Designing a nanobody against a PqqD family protein

The target is a PqqD family protein from a Leptospiraceae bacterium, or possibly one domain of it. The site combines a strand surface, running from G39 to L44, with a neighbouring helical surface that includes A48, F86, D89 and S93. Every structure and binding outcome here comes from computation, with nothing measured.

Target sequence: MNQVMQNKAITPETIFKAGQDVSWREVDGQVVCMHLDNGEYFTLNGAAGVVWRSVLDGKNIHETAEQLKETYGIEAERAATDAQNFVRDLLESGLIEPAA

Starting nanobody sequence: QVQLQESGGGLVQAGGSLRLSCAASGRTDSIYVMGWFRQAPGKEREFVATINLRSGFAYYTDSVKGRFTISRDNAKNTVYLQMNSLKPDDTAVYYCAASDSRGFRLRNPDDYDYWGQGTQVTVSS

In silico complex, binder last:
Amino acid sequence: MNQVMQNKAITPETIFKAGQDVSWREVDGQVVCMHLDNGEYFTLNGAAGVVWRSVLDGKNIHETAEQLKETYGIEAERAATDAQNFVRDLLESGLIEPAA
Amino acid sequence: QVQLQESGGGLVQAGGSLRLSCAASGRTDSIYVMGWFRQAPGKEREFVATINLRSGFAYYTDSVKGRFTISRDNAKNTVYLQMNSLKPDDTAVYYCAASDSRGFRLRNPDDYDYWGQGTQVTVSS
Repeated sequence: MNQVMQNKAITPETIFKAGQDVSWREVDGQVVCMHLDNGEYFTLNGAAGVVWRSVLDGKNIHETAEQLKETYGIEAERAATDAQNFVRDLLESGLIEPAA
Repeated sequence: QVQLQESGGGLVQAGGSLRLSCAASGRTDSIYVMGWFRQAPGKEREFVATINLRSGFAYYTDSVKGRFTISRDNAKNTVYLQMNSLKPDDTAVYYCAASDSRGFRLRNPDDYDYWGQGTQVTVSS
């Protein structure tokens, strides 16, 4: 019988960490990420970089949206939507995962 | 309709650098992703790099990682490809492409709706 790992629900309060086997560093204000297992390579600029740093500082999606709002002077509703979308992109790329 | 215009190609010695630009015009507010492909003589067009215009999240083919950087200036509707540490194998016609798709990791030419005319990059040894 195969056991499927139970996925944790993603909410505005969810906290994340760097994905397993992800190497990352900042170079000239740009975040560079690589999967050590398959070599996939990414750079995170602008808003994606802000979200990355916020998430790795232990902030949840709601707090990350506040960071986007503060950094770019955008409306709260747009900041919340952007934070959710950008976190989803990081999750789908395997660069971050929910913290246990 | 969206029109794409590449510039910045040329001849450069191995180890050198070039910066390609791609200016988008027309109905650019529908574009979510822009990227670069390249085609060497006798070979198929291959993916180089792509960037999400909303987030700045960028993805690269393996052979250019650490050497090429894609970036954008949304105020000018322009993306750039900074190519450092160029090698003779980087010689190709470079094409800018854009997509209305909201997908991620758009590596397939069929994922792209609009294409530029191409700019030649030649790297001599």

Residues are numbered sequentially along each chain, without an antibody numbering scheme. The binder approaches with CDR2, the framework just beyond it, and CDR3. From the framework, its Y60 hydrogen-bonds to the target's Y41 and T43, and its K65 to the backbone of the target's G39. Each mutant is made from, and compared with, the best design so far.

1. The binder's A58, in CDR2, shares a backbone hydrogen bond with the target's T43. What is the expected outcome of A58->L? Binding is likely to be severely impaired, and the model finds no reliable placement for the mutant. Leucine can form the same backbone bond, so the likely trouble is its bulk where the two chains run close together.

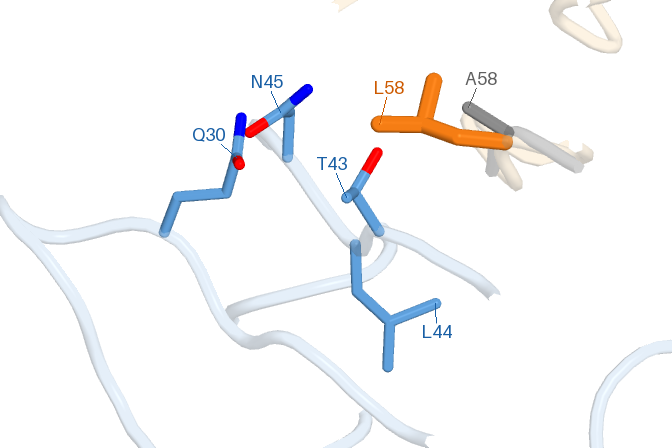
A58->L is overlaid on the earlier pose near the target's T43, L44 and N45, with the old side chain gray, the new one orange and target residues blue. These views use one predicted model apiece and draw its polar contacts as dashes; the text counts only contacts that most of the models share.

2. The binder's F57, also in CDR2, rests against the target's F42, L44, D89, S93 and L95. Does binding survive F57->T intact? No, it is predicted to weaken sharply, leaving no convincing complex. Threonine is short and partly polar, and probably cannot cover this largely hydrophobic patch between strand and helix.

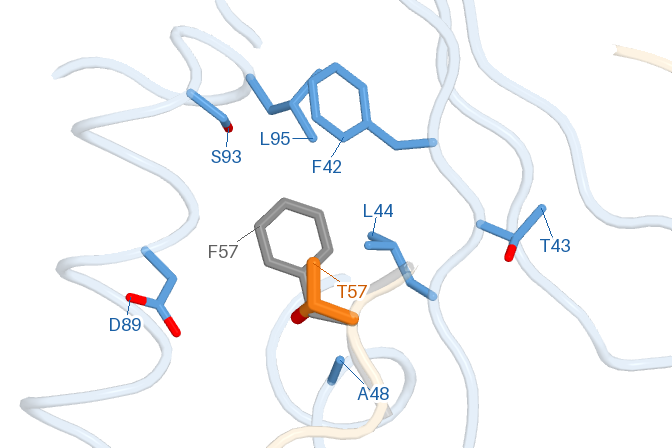
F57->T is overlaid on the earlier pose near the target's F42, L44 and L95.

3. In CDR2, R54 touches the target's F86, and Y59 its E40 and F42. In CDR3, R105 forms a salt bridge with the target's E40 and hydrogen-bonds to the backbone of its S93. Where does a mutant with R54->D, Y59->F and R105->H land? Far below the best design so far in the prediction, with its position uncertain. Histidine is shorter than arginine and mostly uncharged, so the salt bridge is a plausible casualty, though any of the mutations could contribute.

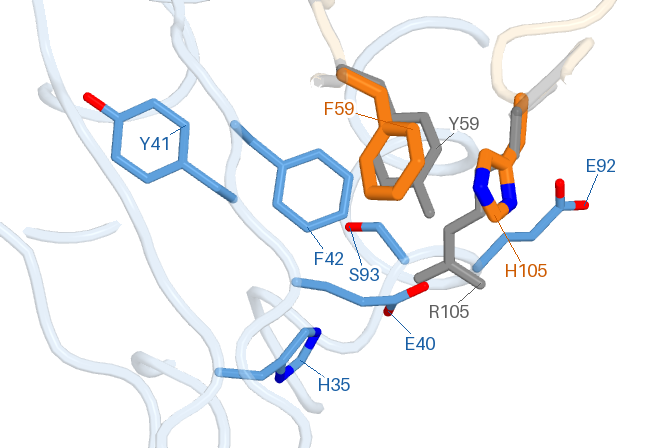
R105->H and Y59->F are overlaid on the earlier pose near the target's E40, F42 and S93.

4. The binder's Y59 and R105 both meet the target's E40. What consequence do Y59->V and R105->N have together? Predicted binding becomes much weaker, and no clear arrangement emerges. Valine gives up the ring that lay against the target's F42, and asparagine gives up the charge. Either loss might be enough.

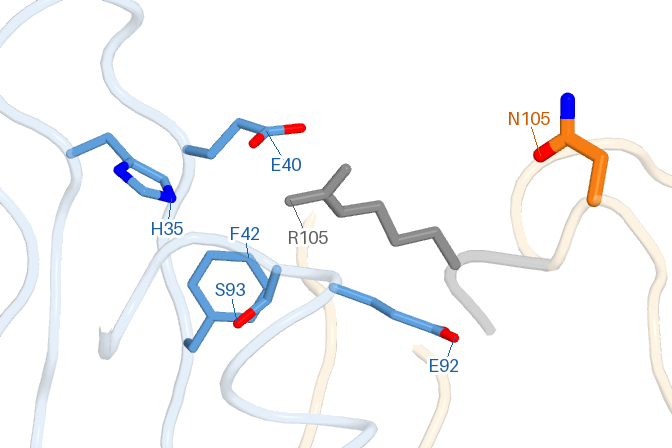
R105->N is overlaid on the earlier pose near the target's E40 and S93.

5. The binder's R105 spans the target's E40 and S93. Would R105->T alone disrupt binding? Yes, the model predicts severe disruption and cannot place the binder reliably. This mutant isolates the position, and suggests that a long, positive side chain is needed to reach the acidic E40.

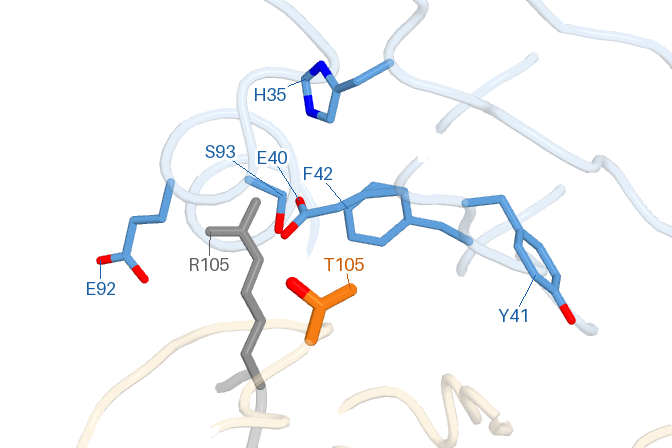
R105->T is shown near the target's E40, F42 and S93.

6. The binder's S55, in CDR2, bonds through its backbone to the target's A48 and touches F86. A58 pairs with the target's T43, while F104, in CDR3, lies against its F42 and S93. Is it true that S55->Y, A58->H and F104->N would impair recognition? True, predicted recognition suffers greatly, and the complex is unresolved. Rings replacing small residues may crowd both backbone bonds, but their effect cannot be separated from the change at 104.

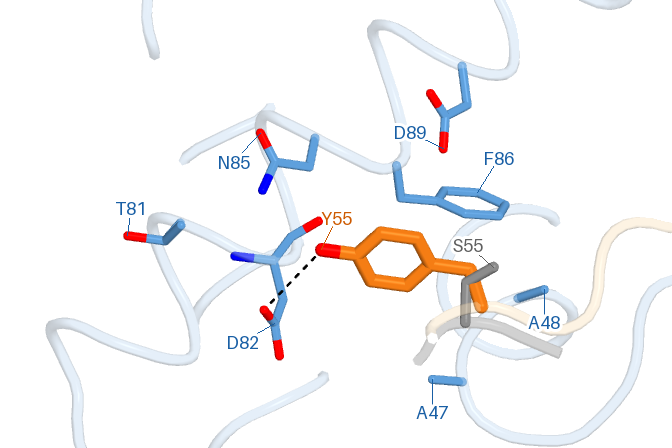
S55->Y is shown near the target's A47, A48 and F86.

7. Consider again the binder's A58 and its backbone bond to the target's T43. What should we expect from A58->T? Binding is likely to be far poorer, with no dependable model of the complex. Since both leucine and the smaller, polar threonine fare badly alone, this position seems to have little room beyond a methyl group.

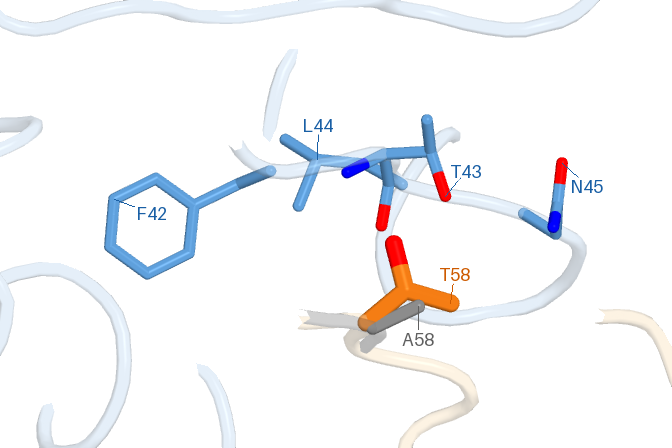
A58->T is overlaid on the earlier pose near the target's T43 and N45.

8. The binder's S55 sits by the target's A48 and F86, and Y59 by its E40 and F42. Does binding withstand S55->I with Y59->V? No, it drops steeply in the prediction, and the binder finds no definite seat. Isoleucine may crowd the first spot while valine underfills the second, although neither is tested alone.

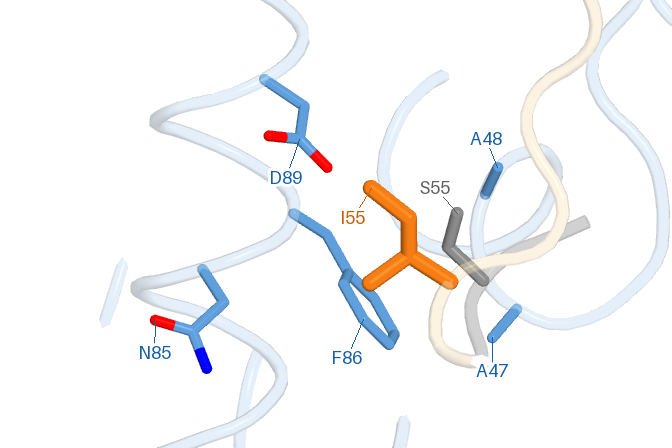
S55->I is overlaid on the earlier pose near the target's A48 and F86.

9. The binder's G56, in CDR2, makes a backbone hydrogen bond to the target's N45. F57 covers the patch around the target's L44, and R105 pairs with its E40. Where do G56->D, F57->N and R105->K leave the design? Far lower in predicted binding, without a trustworthy complex. Lysine keeps the charge, so suspicion falls more on losing glycine's flexibility or putting a polar amide against hydrophobic residues.

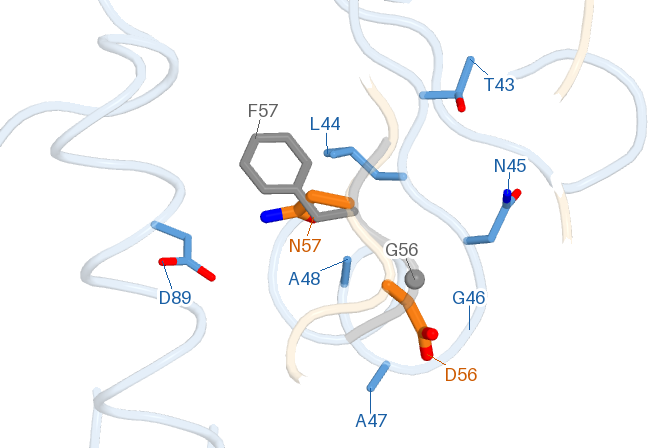
F57->N and G56->D are overlaid on the earlier pose near the target's L44, N45 and A48.

10. The binder's R54, F57 and R105 touch the target's F86, L44 and E40, respectively, among other residues. What follows from R54->D, F57->I and R105->I? Modelled binding becomes far weaker, and the placement is doubtful. Isoleucine at 105 cannot form a salt bridge, which could explain the result by itself, so we learn little about the other two mutations.

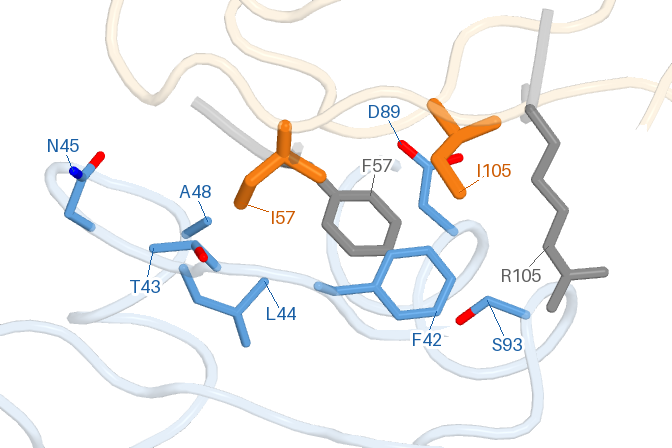
F57->I and R105->I are shown near the target's F42, L44 and S93.

11. The binder's N52, in CDR2, only grazes the target's D89, while S55 meets its A48 and F86, and Y59 its E40 and F42. Would N52->T, S55->R and Y59->R disrupt binding? Yes, heavily, according to the model, which settles on no firm arrangement. Acidic target residues lie nearby, but arginine may be too large at 55 or a poor substitute for the ring at 59.

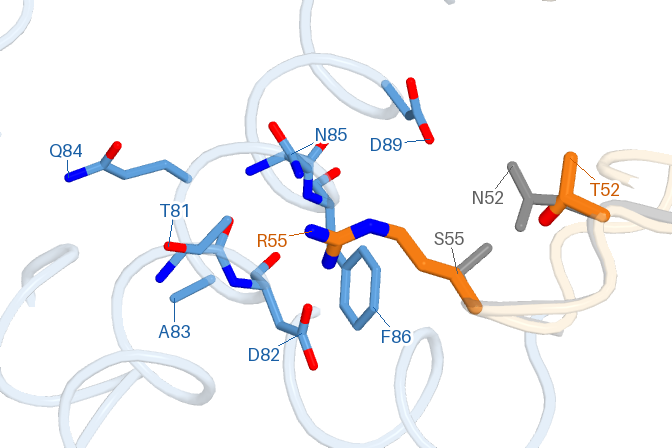
S55->R and N52->T are overlaid on the earlier pose near the target's D82, F86 and D89.

12. The binder's A58 bonds to the target's T43 and R105 to its E40, whereas P109, in CDR3, has no lasting target contact. Is it fair to say that A58->T, R105->L and P109->R would impair recognition? It is: the predicted loss is large, and no credible complex remains. A58->T already does this alone, and an arginine at 109 does not rescue the combination.

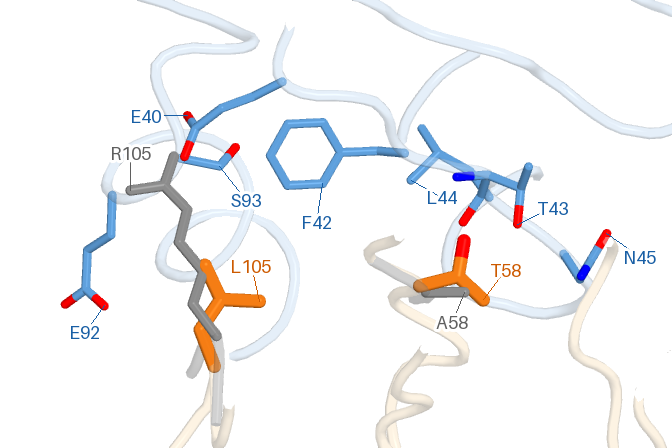
R105->L and A58->T are overlaid on the earlier pose near the target's E40, T43 and S93.

13. The binder's R54 leans on the target's F86, and F104 on its F42 and S93. What outcome is expected from R54->Y with F104->Q? Binding is likely to be greatly improved, and both mutations are carried forward. Y54 still touches F86, while Q104 leaves F42 and meets D89 and S93. Elsewhere, the binder's R105 now also packs against E40, and its F57 loses contact with D89. Glutamine may suit the polar helix surface, or tyrosine may suit F86, but the credit cannot be divided.

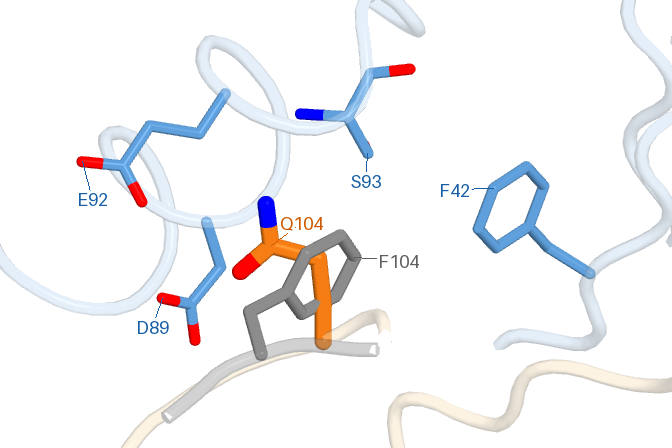
F104->Q is shown near the target's F42, D89 and S93.

14. In this new design, Y54 touches the target's F86, S55 makes backbone bonds to its A47 and A48, and Y59 hydrogen-bonds to its E40 while resting on F42. Does binding come through Y54->F, S55->L and Y59->T intact? No, it is predicted to weaken greatly, with no secure placement. Crowding at 55 and loss of the ring at 59 are both plausible causes, as in earlier combinations.

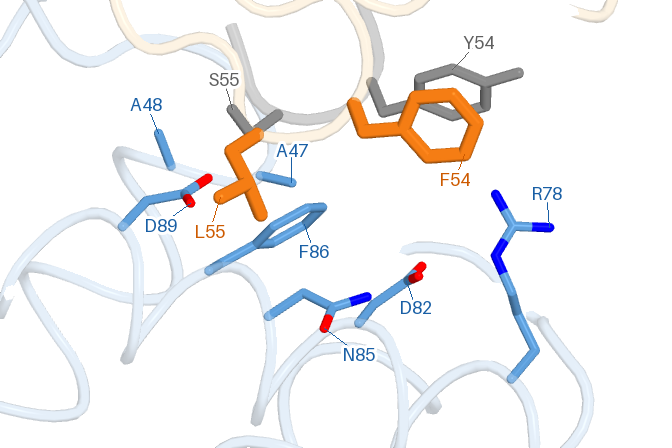
S55->L and Y54->F are overlaid on the earlier pose near the target's A47, A48 and F86.

15. The binder's F57 now contacts the target's F42, L44, L90, S93 and L95, and Y59 lies across its E40 and F42. Where does the mutant with F57->Y and Y59->G land? Far below the best design so far in the model, with its orientation unsettled. Tyrosine may push a hydroxyl into a hydrophobic space, and glycine removes all the side-chain contacts at 59. Either could be responsible.

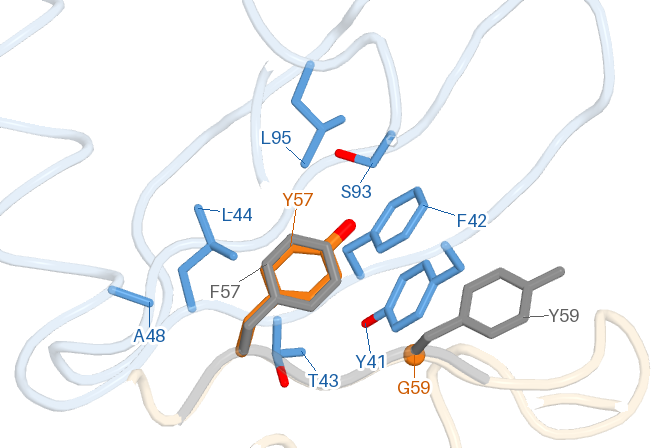
F57->Y and Y59->G are overlaid on the earlier pose near the target's F42, L44 and L95.

16. The binder's F57 still occupies the patch around the target's F42, L44 and L90. What consequence does F57->L have? Predicted binding becomes stronger, and the mutation is kept. L57 retains those contacts and touches D89, while giving up S93 and L95. Set beside the threonine result, this suggests that the patch needs a sizeable hydrophobic group but not a ring, and that leucine's shape fits it better.

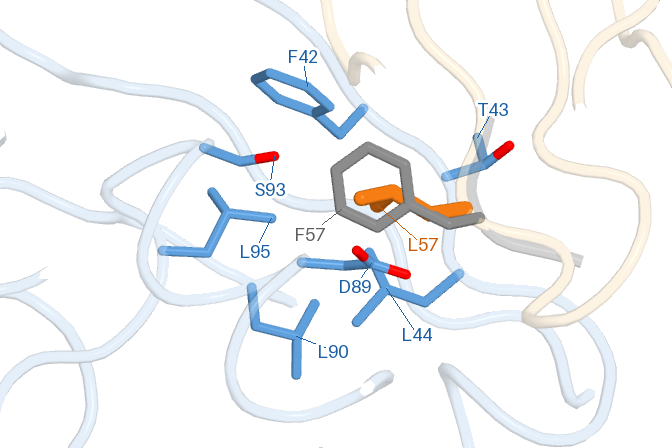
F57->L is shown near the target's F42, L44, D89 and L90.

17. The binder's Y54 touches the target's F86, Q104 hydrogen-bonds to its D89, and R105 pairs with its E40 while bonding to the backbone of E92 and S93. Would Y54->E, Q104->P and R105->K disrupt binding? No, they enhance predicted binding, and all are kept. K105 preserves the salt bridge and lies against F42, though the bonds to the helix backbone are gone. P104 touches E92, and E54 stays on F86 despite coming near the like-charged D82. Proline might stiffen CDR3, but the contacts do not explain the gain.

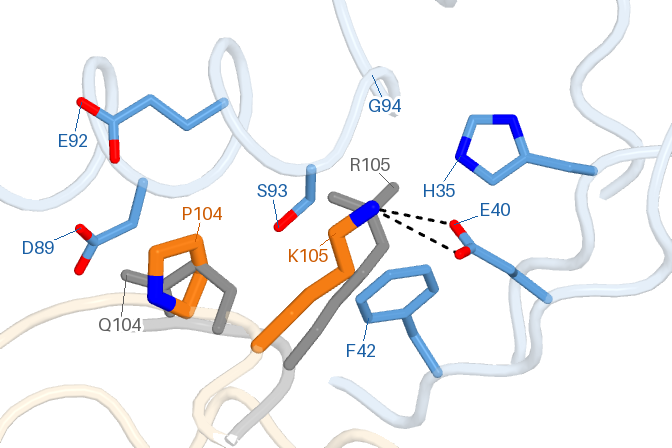
R105->K and Q104->P are shown near the target's E40, F42 and E92.

This last mutant is the best design overall. It differs from the start by R54->E, F57->L, F104->P and R105->K, has far better predicted binding, and is modelled with a confident interface.

Final nanobody sequence: QVQLQESGGGLVQAGGSLRLSCAASGRTDSIYVMGWFRQAPGKEREFVATINLESGLAYYTDSVKGRFTISRDNAKNTVYLQMNSLKPDDTAVYYCAASDSRGPKLRNPDDYDYWGQGTQVTVSS

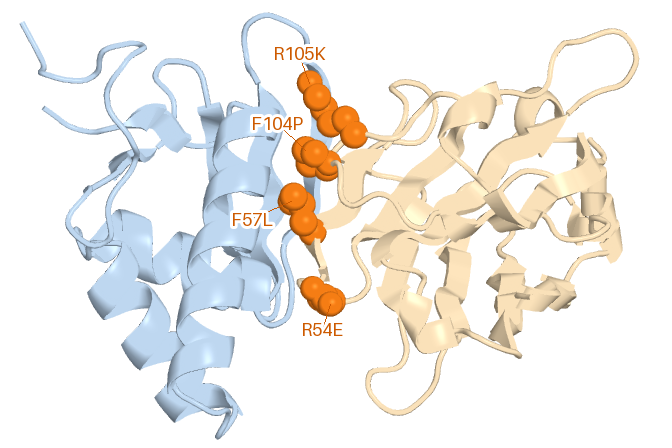
The final complex is shown with the target pale blue, the binder pale orange and the side chains that differ from the start as orange spheres.

What, then, does this target want? The predictions favor a binder whose backbone runs close against it, with S55 bonded to the target's A47 and A48, A58 to T43, and the framework's Y60 and K65 to Y41 and G39. Position 58 should stay small, since leucine and threonine each bring a large predicted loss. Keeping S55, G56 and Y59 is prudent, although their replacements appear only in combinations.

At binder position 57, the predictions favor leucine over phenylalanine, and both over threonine, against the target's F42, L44 and L90. At 105 they favor a long positive side chain, arginine or lysine, facing the target's E40, which the binder's R107 also pairs with in the final design. Positions 54 and 104 appear more accommodating, and no single residue there has isolated credit. The main things to avoid are bulk beside the backbone bonds, a small polar residue at 57, and loss of the charge at 105.